# Tuning a nanobody against AN1-type zinc finger protein 1-like

The target is AN1-type zinc finger protein 1-like, from Neognathae.

Target sequence: TERIYFQVFLPKGNKEKSKPMFFCSKWSIGKVVDFAASIASLKNDNNKSTSQKLRLCHTASGEALPFEHTLETWLSDKAYPLYNGGNIILEYLDNDVLFIEDTESYFS

Starting nanobody, numbered sequentially along the chain: QVQLQESGGGLVQAGGSLRLSCAASGNIDSDYFMGWYRQAPGKEREFVAGIIDGDTLYADSVKGRFTISRDNAKNTVYLQMNSLKPEDTAVYYCAAIDFDTGDYYWGQGTQVTVSS

Folding the sequences together gives this model.
């Protein structure tokens, strides 16, 4: 099973801006989020009834990746594939919000 | 089935060092992420350090002071803790994560107390 390395950009306001991490390509996005939150010491109430969820988001499109997808689905897919060694964003989004409008602000 | 047993905790003066050990039993292989978490009174359990197949991750608060290592022949993971501070006081838990499934296994914890 392939290990996938990302520079993970953390929620706005976090002391650390980003952190290198690695994940299993066969993990669900939900497991990726859980592991990343653990490594970065982020509050993760995704298994509870809350107004926000911690989401993994694509740097180009800003799209929140569905929790039930696998990471490898996004590595092999379409116009905006994820890349091993690339960047990805971890952010709190309201439950009805499915993307980040300003992804560039995470990189500066 | 994985079982984990921590040792090496204790009382130490600020600036001192301790080495924690975690002996793993059961079907552990190189695909397991082995690591340490800690929990101070009244706080949530937080990640400290982890290792899989030579790749390491560290919490920012311990980077440069703590070193994780693994002895595959002994199925044992070590946490060398140098330059200890009172804020490092916590129960330290060994964790094993089956990297294929994402399932966690936990030890019982060992107390580390750093006094001024």

All structures and binding effects here are computed predictions, not measurements.

## Step 1: F99L

Think of F99L as a major downgrade to predicted binding. Phe99, in the binder's CDR3 loop, nestles against the target's Arg3, Phe22, Phe23, Cys24, Trp27 and Phe35, and makes a backbone hydrogen bond to Trp27. With leucine, no reliable bound structure emerges. Leucine is also hydrophobic, but probably cannot cover this patch as a broad, flat ring does.

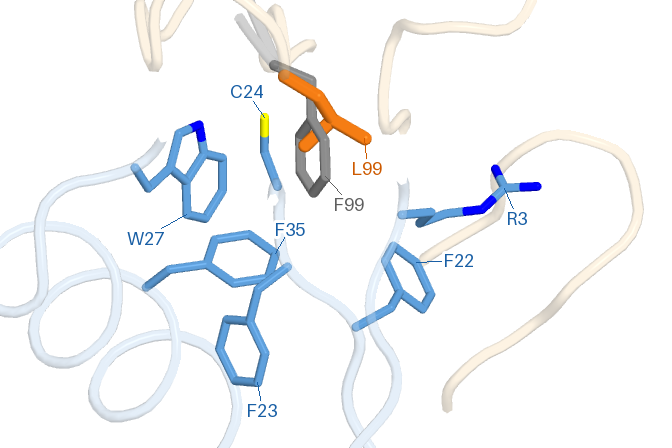
F99L beside target Phe22, Trp27 and Phe35, with the old side chain gray, the new one orange and the target's residues blue. Each close-up shows one of several predicted models, with close polar atoms joined by dashes; only those that persist from model to model count as bonds in the text.

## Step 2: L57F and F99L

In the L57F/F99L variant, predicted recognition of the target is far poorer. Binder Leu57, in CDR2, originally touches target Phe22, Phe35 and Ile39. Adding a ring here does not make up for removing the one at position 99, and again the nanobody cannot be placed with confidence.

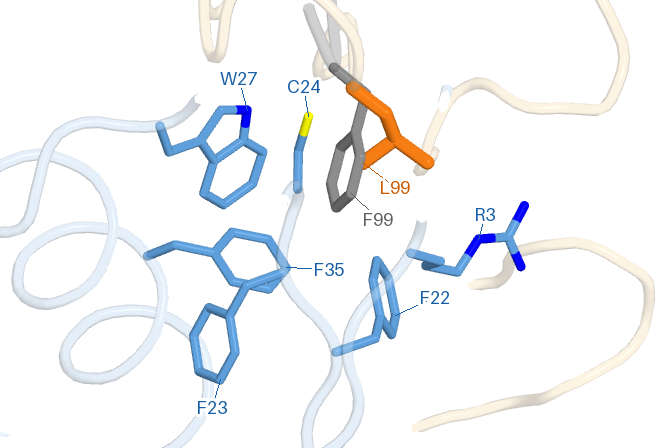
F99L with target residues including Phe22, Phe23, Cys24 and Trp27.

## Step 3: I52Y and D55N

It would seem that I52Y with D55N, both in CDR2, leaves predicted affinity lower. Tyr52 leans on target Arg3 and Phe22, as isoleucine does. But the original Asp55 forms a salt bridge with target Arg3, hydrogen-bonds to Tyr5 and rests against Tyr5 and Phe22, whereas Asn55 only grazes them.

Elsewhere, binder Leu57 and Phe99 lose some packing. New links from binder Phe47 to target Ser41 and from binder Asp103 to target Lys31 apparently do not compensate.

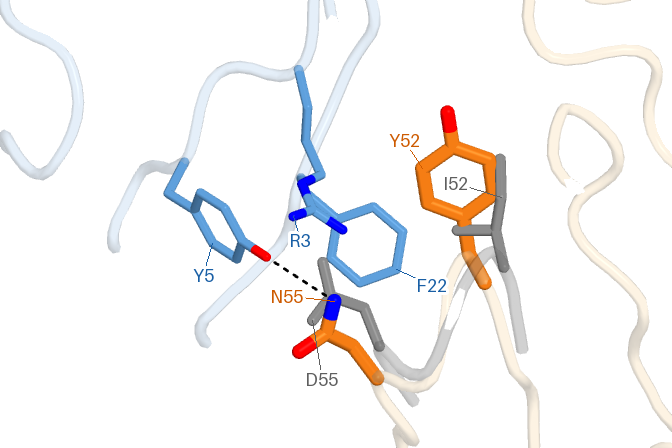
I52Y and D55N beside target Arg3, Tyr5 and Phe22.

## Step 4: D55N

With D55N alone, modelled engagement of the target wanes. Asparagine is about the size of aspartate and still reaches target Tyr5 and Phe22, but it is neutral, so the salt bridge to Arg3 disappears. That likely contributes, though binder Glu44 also loses its bridge to target Lys43, and binder Phe99 its contact with Arg3. The starting design remains the running best.

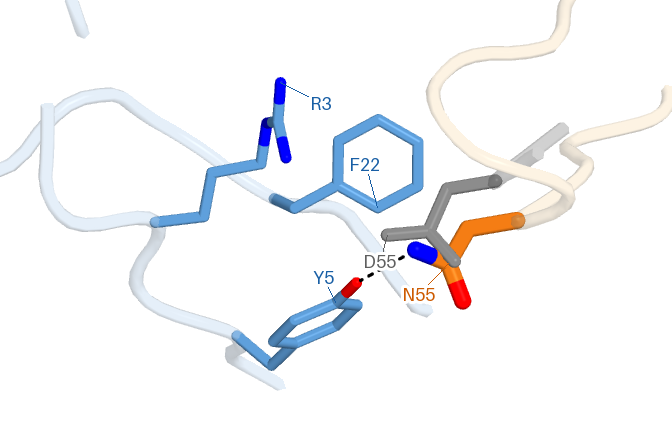
D55N beside target Arg3, Tyr5 and Phe22.

## Step 5: G54D and G102A

The prediction for G54D with G102A: likely better binding than the running best. In CDR3, Gly102 only brushes target Trp27 and Lys31, while alanine, with its added methyl group, settles against both. Position 54, in CDR2, has no lasting target contact before or after, and binder Phe99 gives up target Arg3.

The alanine's packing is a plausible explanation, but neither mutation is tested alone. Both are carried forward.

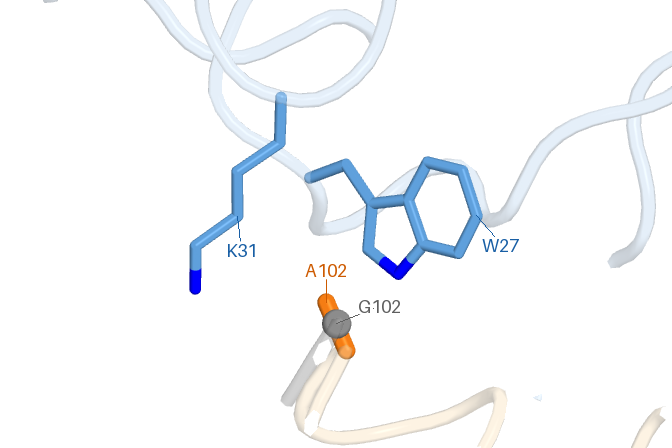
G102A beside target Trp27 and Lys31.

## Step 6: F33N and D53Q

Think of F33N with D53Q as a steep downgrade to expected binding. Phe33, in CDR1, sits against target Phe22 and Phe35, while Asp53, in CDR2, pairs with the positive charge of target Arg3. Neutral amides replace both the ring and the acid, and no dependable complex is predicted. Either loss could be responsible.

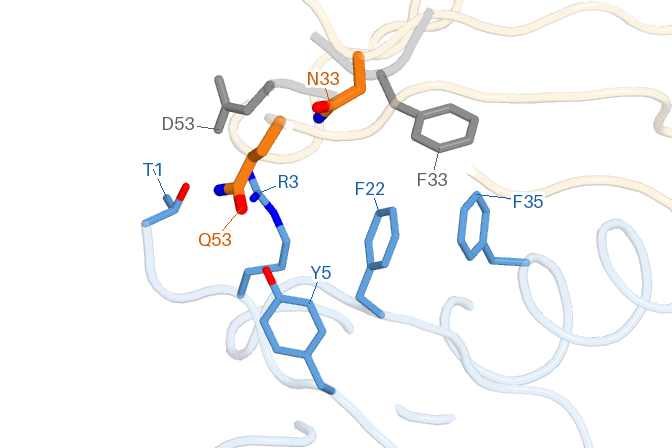
F33N and D53Q laid onto the earlier design's pose, near target Arg3, Phe22 and Phe35.

## Step 7: D55F

In the D55F variant, computed recognition of the target is much poorer. The new ring touches target Phe22 but can supply neither the salt bridge to Arg3 nor the hydrogen bond to Tyr5. Arg3 picks up binder Ser30 and Asp31, which seem to be inadequate substitutes.

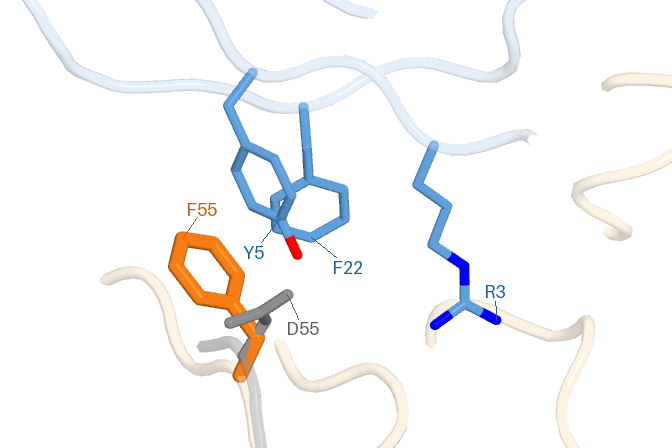
D55F beside target Arg3, Tyr5 and Phe22.

## Step 8: D55S

It would seem that D55S leaves predicted affinity lower. Serine stays in touch with target Phe22 but loses Arg3 and Tyr5. Being polar is apparently not enough here: its hydroxyl is uncharged and has less reach than aspartate's carboxylate.

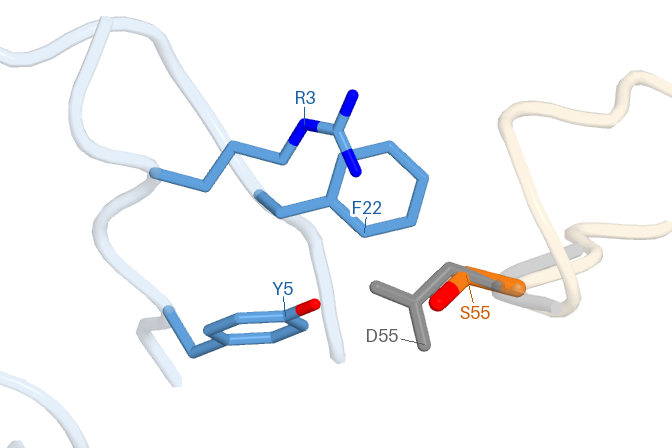
D55S beside target Arg3, Tyr5 and Phe22.

## Step 9: D53E and D55G

Engagement of the target by the D53E/D55G variant is predicted to fall sharply. Glu53 preserves its salt bridge with target Arg3, but Gly55, with no side chain, loses Tyr5 and hardly reaches Arg3 or Phe22. That fits the earlier losses at position 55, although the longer acid at 53 may also carry a cost.

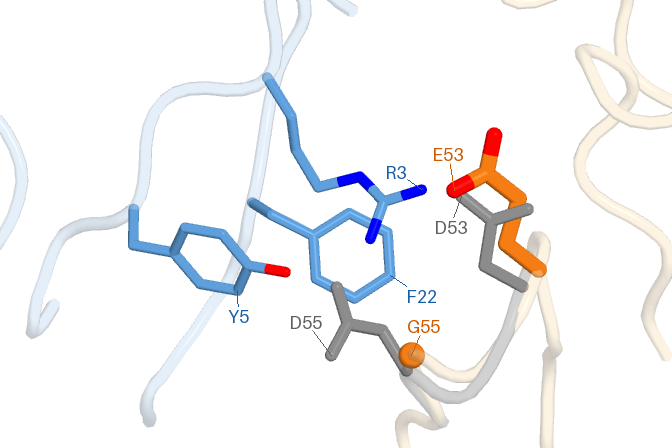
D53E and D55G beside target Arg3, Tyr5 and Phe22.

## Step 10: D53N

The prediction for D53N: likely weaker binding than the running best. Swapping the acid for an amide reduces a salt bridge with target Arg3 to a glancing contact. Together with D55N, this suggests that the arginine is best served by negative charges at both CDR2 positions.

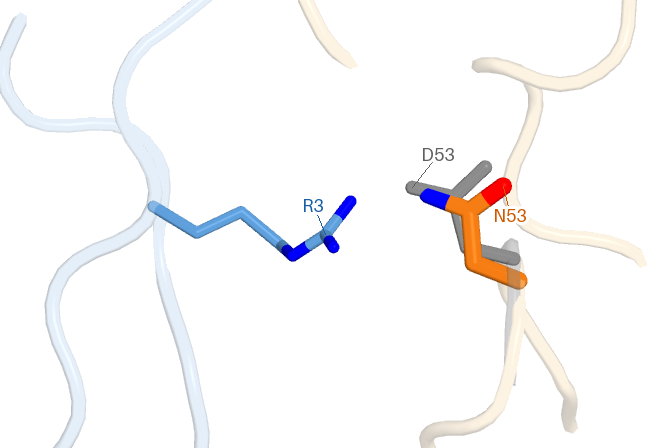
D53N beside target Arg3.

## Step 11: D55H and F99L

Think of D55H with F99L as a large downgrade to modelled binding. His55 loses target Arg3 and Tyr5 and only skims Phe22. Leu99 holds on to target Trp27, backbone hydrogen bond included, but lets go of Phe22, Phe23, Cys24 and Phe35. Binder Leu57 also loses target Ile39. Although binder Ser30 and Asp31 again engage Arg3, both the polar and the hydrophobic parts of the interface appear to suffer.

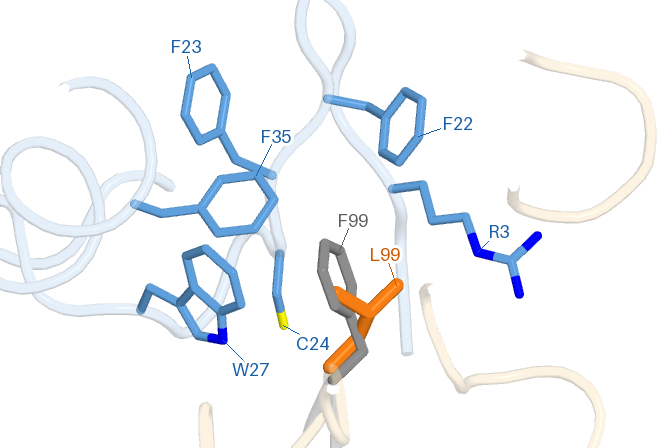
F99L with target Phe22, Phe23, Cys24, Trp27 and Phe35.

## Step 12: L57V and A102E

In the L57V/A102E variant, predicted recognition is far poorer. Val57 still meets target Phe22 and Ile39, and Glu102 still lies against target Trp27 and Lys31, though it forms no salt bridge with the lysine. Binder Thr101 loses its backbone hydrogen bond to Lys31. The bulkier glutamate may shift CDR3, or the shorter valine may fit less snugly; this step cannot separate the two.

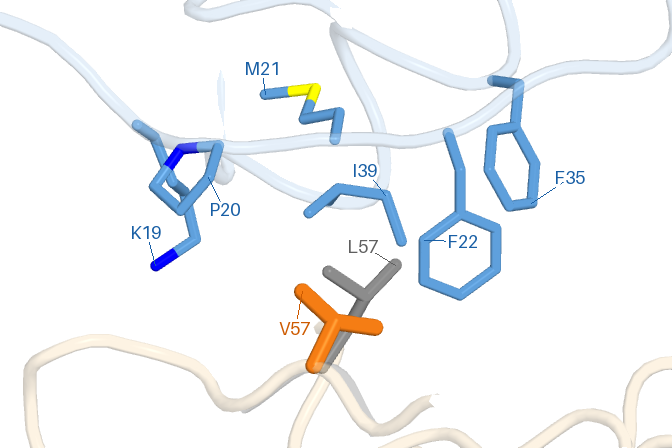
L57V with target residues including Phe22, Phe35 and Ile39.

## Step 13: I97V

It would seem that I97V leaves predicted affinity higher. Trimming a carbon from this CDR3 residue removes its contact with target Phe35 and leaves it with no regular target partner. Meanwhile, binder Tyr104 gains a hydrogen bond to target Ser38. Perhaps the smaller side chain lets the loop settle better against that helix. I97V joins the running best.

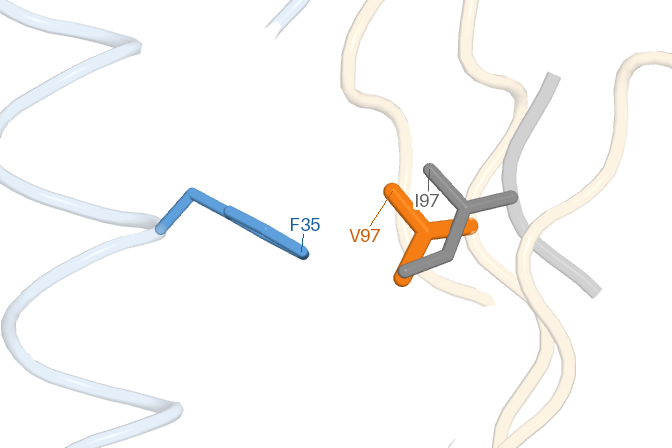
I97V beside target Phe35.

## Step 14: D55E

With D55E, modelled engagement of the target weakens. Glutamate keeps the salt bridge to target Arg3, the hydrogen bond to Tyr5 and the packing against Tyr5 and Phe22, so the contacts do not explain the drop. Its extra length and flexibility may matter, which would mean that this position needs aspartate's shape as well as its charge.

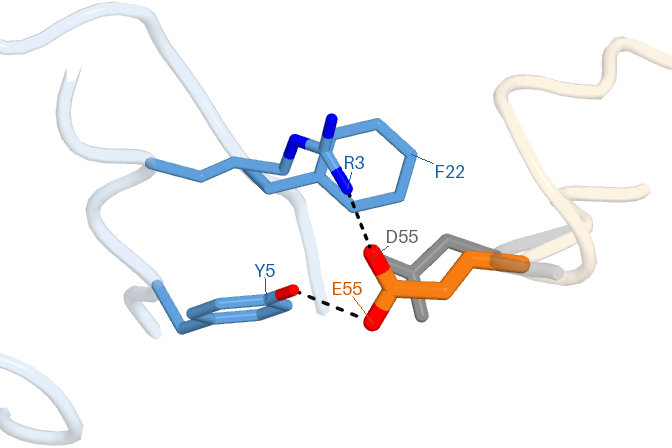
D55E beside target Arg3, Tyr5 and Phe22.

## Step 15: F33L and D100Q

The prediction for F33L with D100Q: likely worse binding than the running best. By now, binder Phe33 reaches target Ile39 as well as Phe22 and Phe35, and the smaller leucine loses Ile39. Gln100, in CDR3, keeps the hydrogen bond to target Thr1 and adds packing there.

Other contacts shuffle: binder Leu57 gains target Phe35, binder Phe99 trades Phe35 for Arg3, and binder Tyr104 loses target Ser38. Neither mutation can be blamed alone.

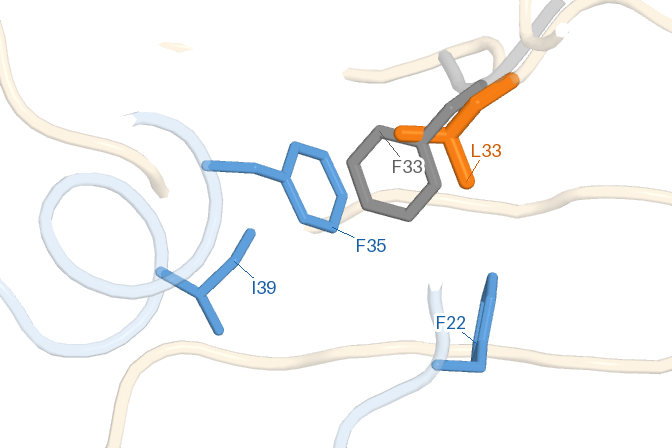
F33L beside target Phe22, Phe35 and Ile39.

## Step 16: F33Y

Think of F33Y as a severe downgrade to predicted binding. Tyrosine adds only a hydroxyl, yet it loses target Phe22 and Ile39 and retains just Phe35, which binder Phe99 no longer touches. This hydrophobic patch probably has little room for a polar tip on the ring.

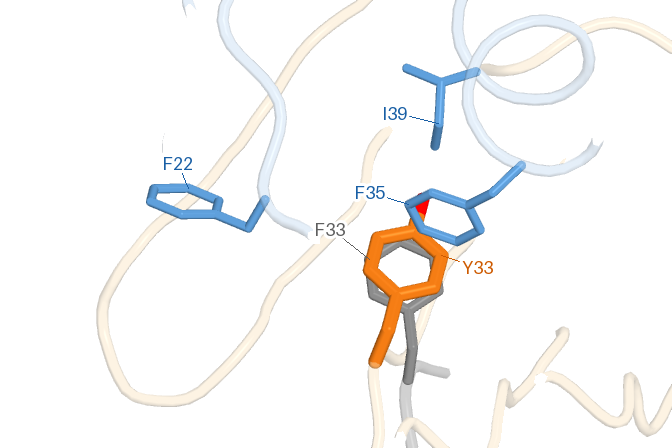
F33Y beside target Phe22, Phe35 and Ile39.

## Step 17: I52L and Y58W

In the I52L/Y58W variant, computed recognition of the target is better. Both CDR2 positions keep their partners: Leu52 rests against target Arg3 and Phe22, and Trp58 retains the backbone hydrogen bond to target Lys19. The contacts reveal neither why the pair helps nor which mutation matters. Both are carried forward.

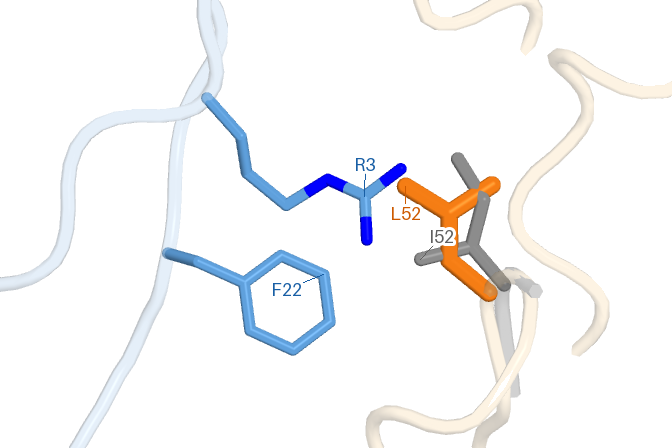
I52L beside target Arg3 and Phe22.

## Step 18: T101M and Y104L

It would seem that T101M with Y104L, both in CDR3, leaves predicted affinity much lower. Met101 preserves the backbone hydrogen bond to target Lys31. Leu104 has no hydroxyl and loses the bond to target Ser38, while binder Phe99 slips off target Phe35. A looser hold on the target helix may be the cause, and either mutation could contribute.

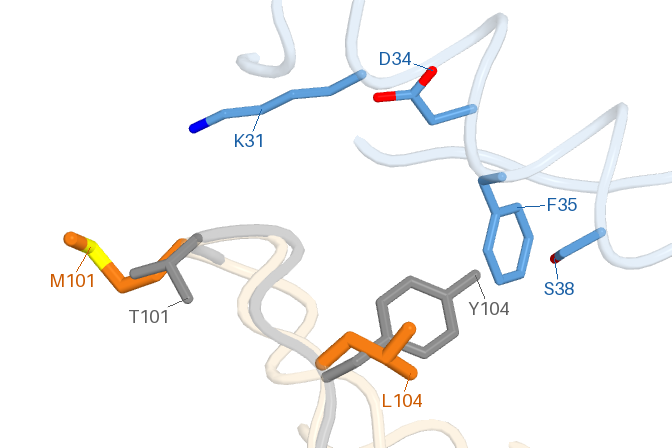
T101M and Y104L beside target Lys31, Asp34, Phe35 and Ser38.

## The final design

The best design overall comes from step 17 and carries I52L, G54D, Y58W, I97V and G102A. Its interface is modelled with confidence, and it is predicted to bind far better than the starting nanobody.

Final sequence: QVQLQESGGGLVQAGGSLRLSCAASGNIDSDYFMGWYRQAPGKEREFVAGILDDDTLWADSVKGRFTISRDNAKNTVYLQMNSLKPEDTAVYYCAAVDFDTADYYWGQGTQVTVSS

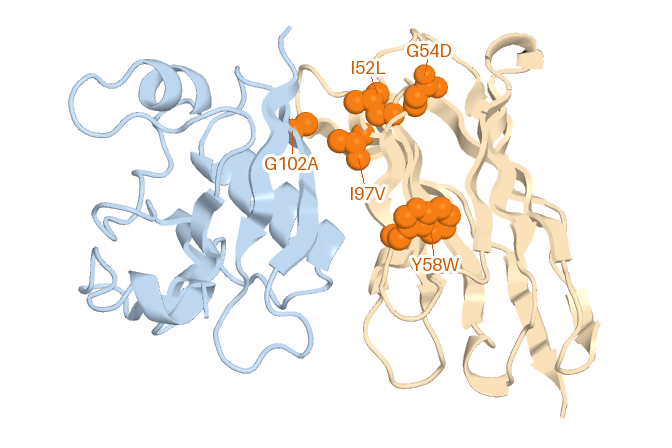
The final complex, with the target pale blue, the binder pale orange and the side chains that differ from the start as orange spheres.

## What this target wants from a binder

The predictions favor phenylalanine at binder positions 33 and 99, covering the hydrophobic surface around target Phe22, Trp27, Phe35 and Ile39. Avoid tyrosine at 33 and leucine at 99: each looks conservative but is very costly alone.

They also favor acids at binder positions 53 and 55, facing target Arg3. Position 55, which hydrogen-bonds to target Tyr5 too, prefers aspartate to every replacement tried, even glutamate.

Around these anchors, the favored binder has leucines at 52 and 57 against target Phe22, a small alanine at 102 against target Trp27 and Lys31, and a tyrosine at 104 to bond with target Ser38. It also has tryptophan at 58 and aspartate at 54, although all these choices are tested only in paired mutations. At 97, valine beats isoleucine despite touching the target less. Overall, the predictions favor keeping the central rings and acids intact and adjusting the fit around them.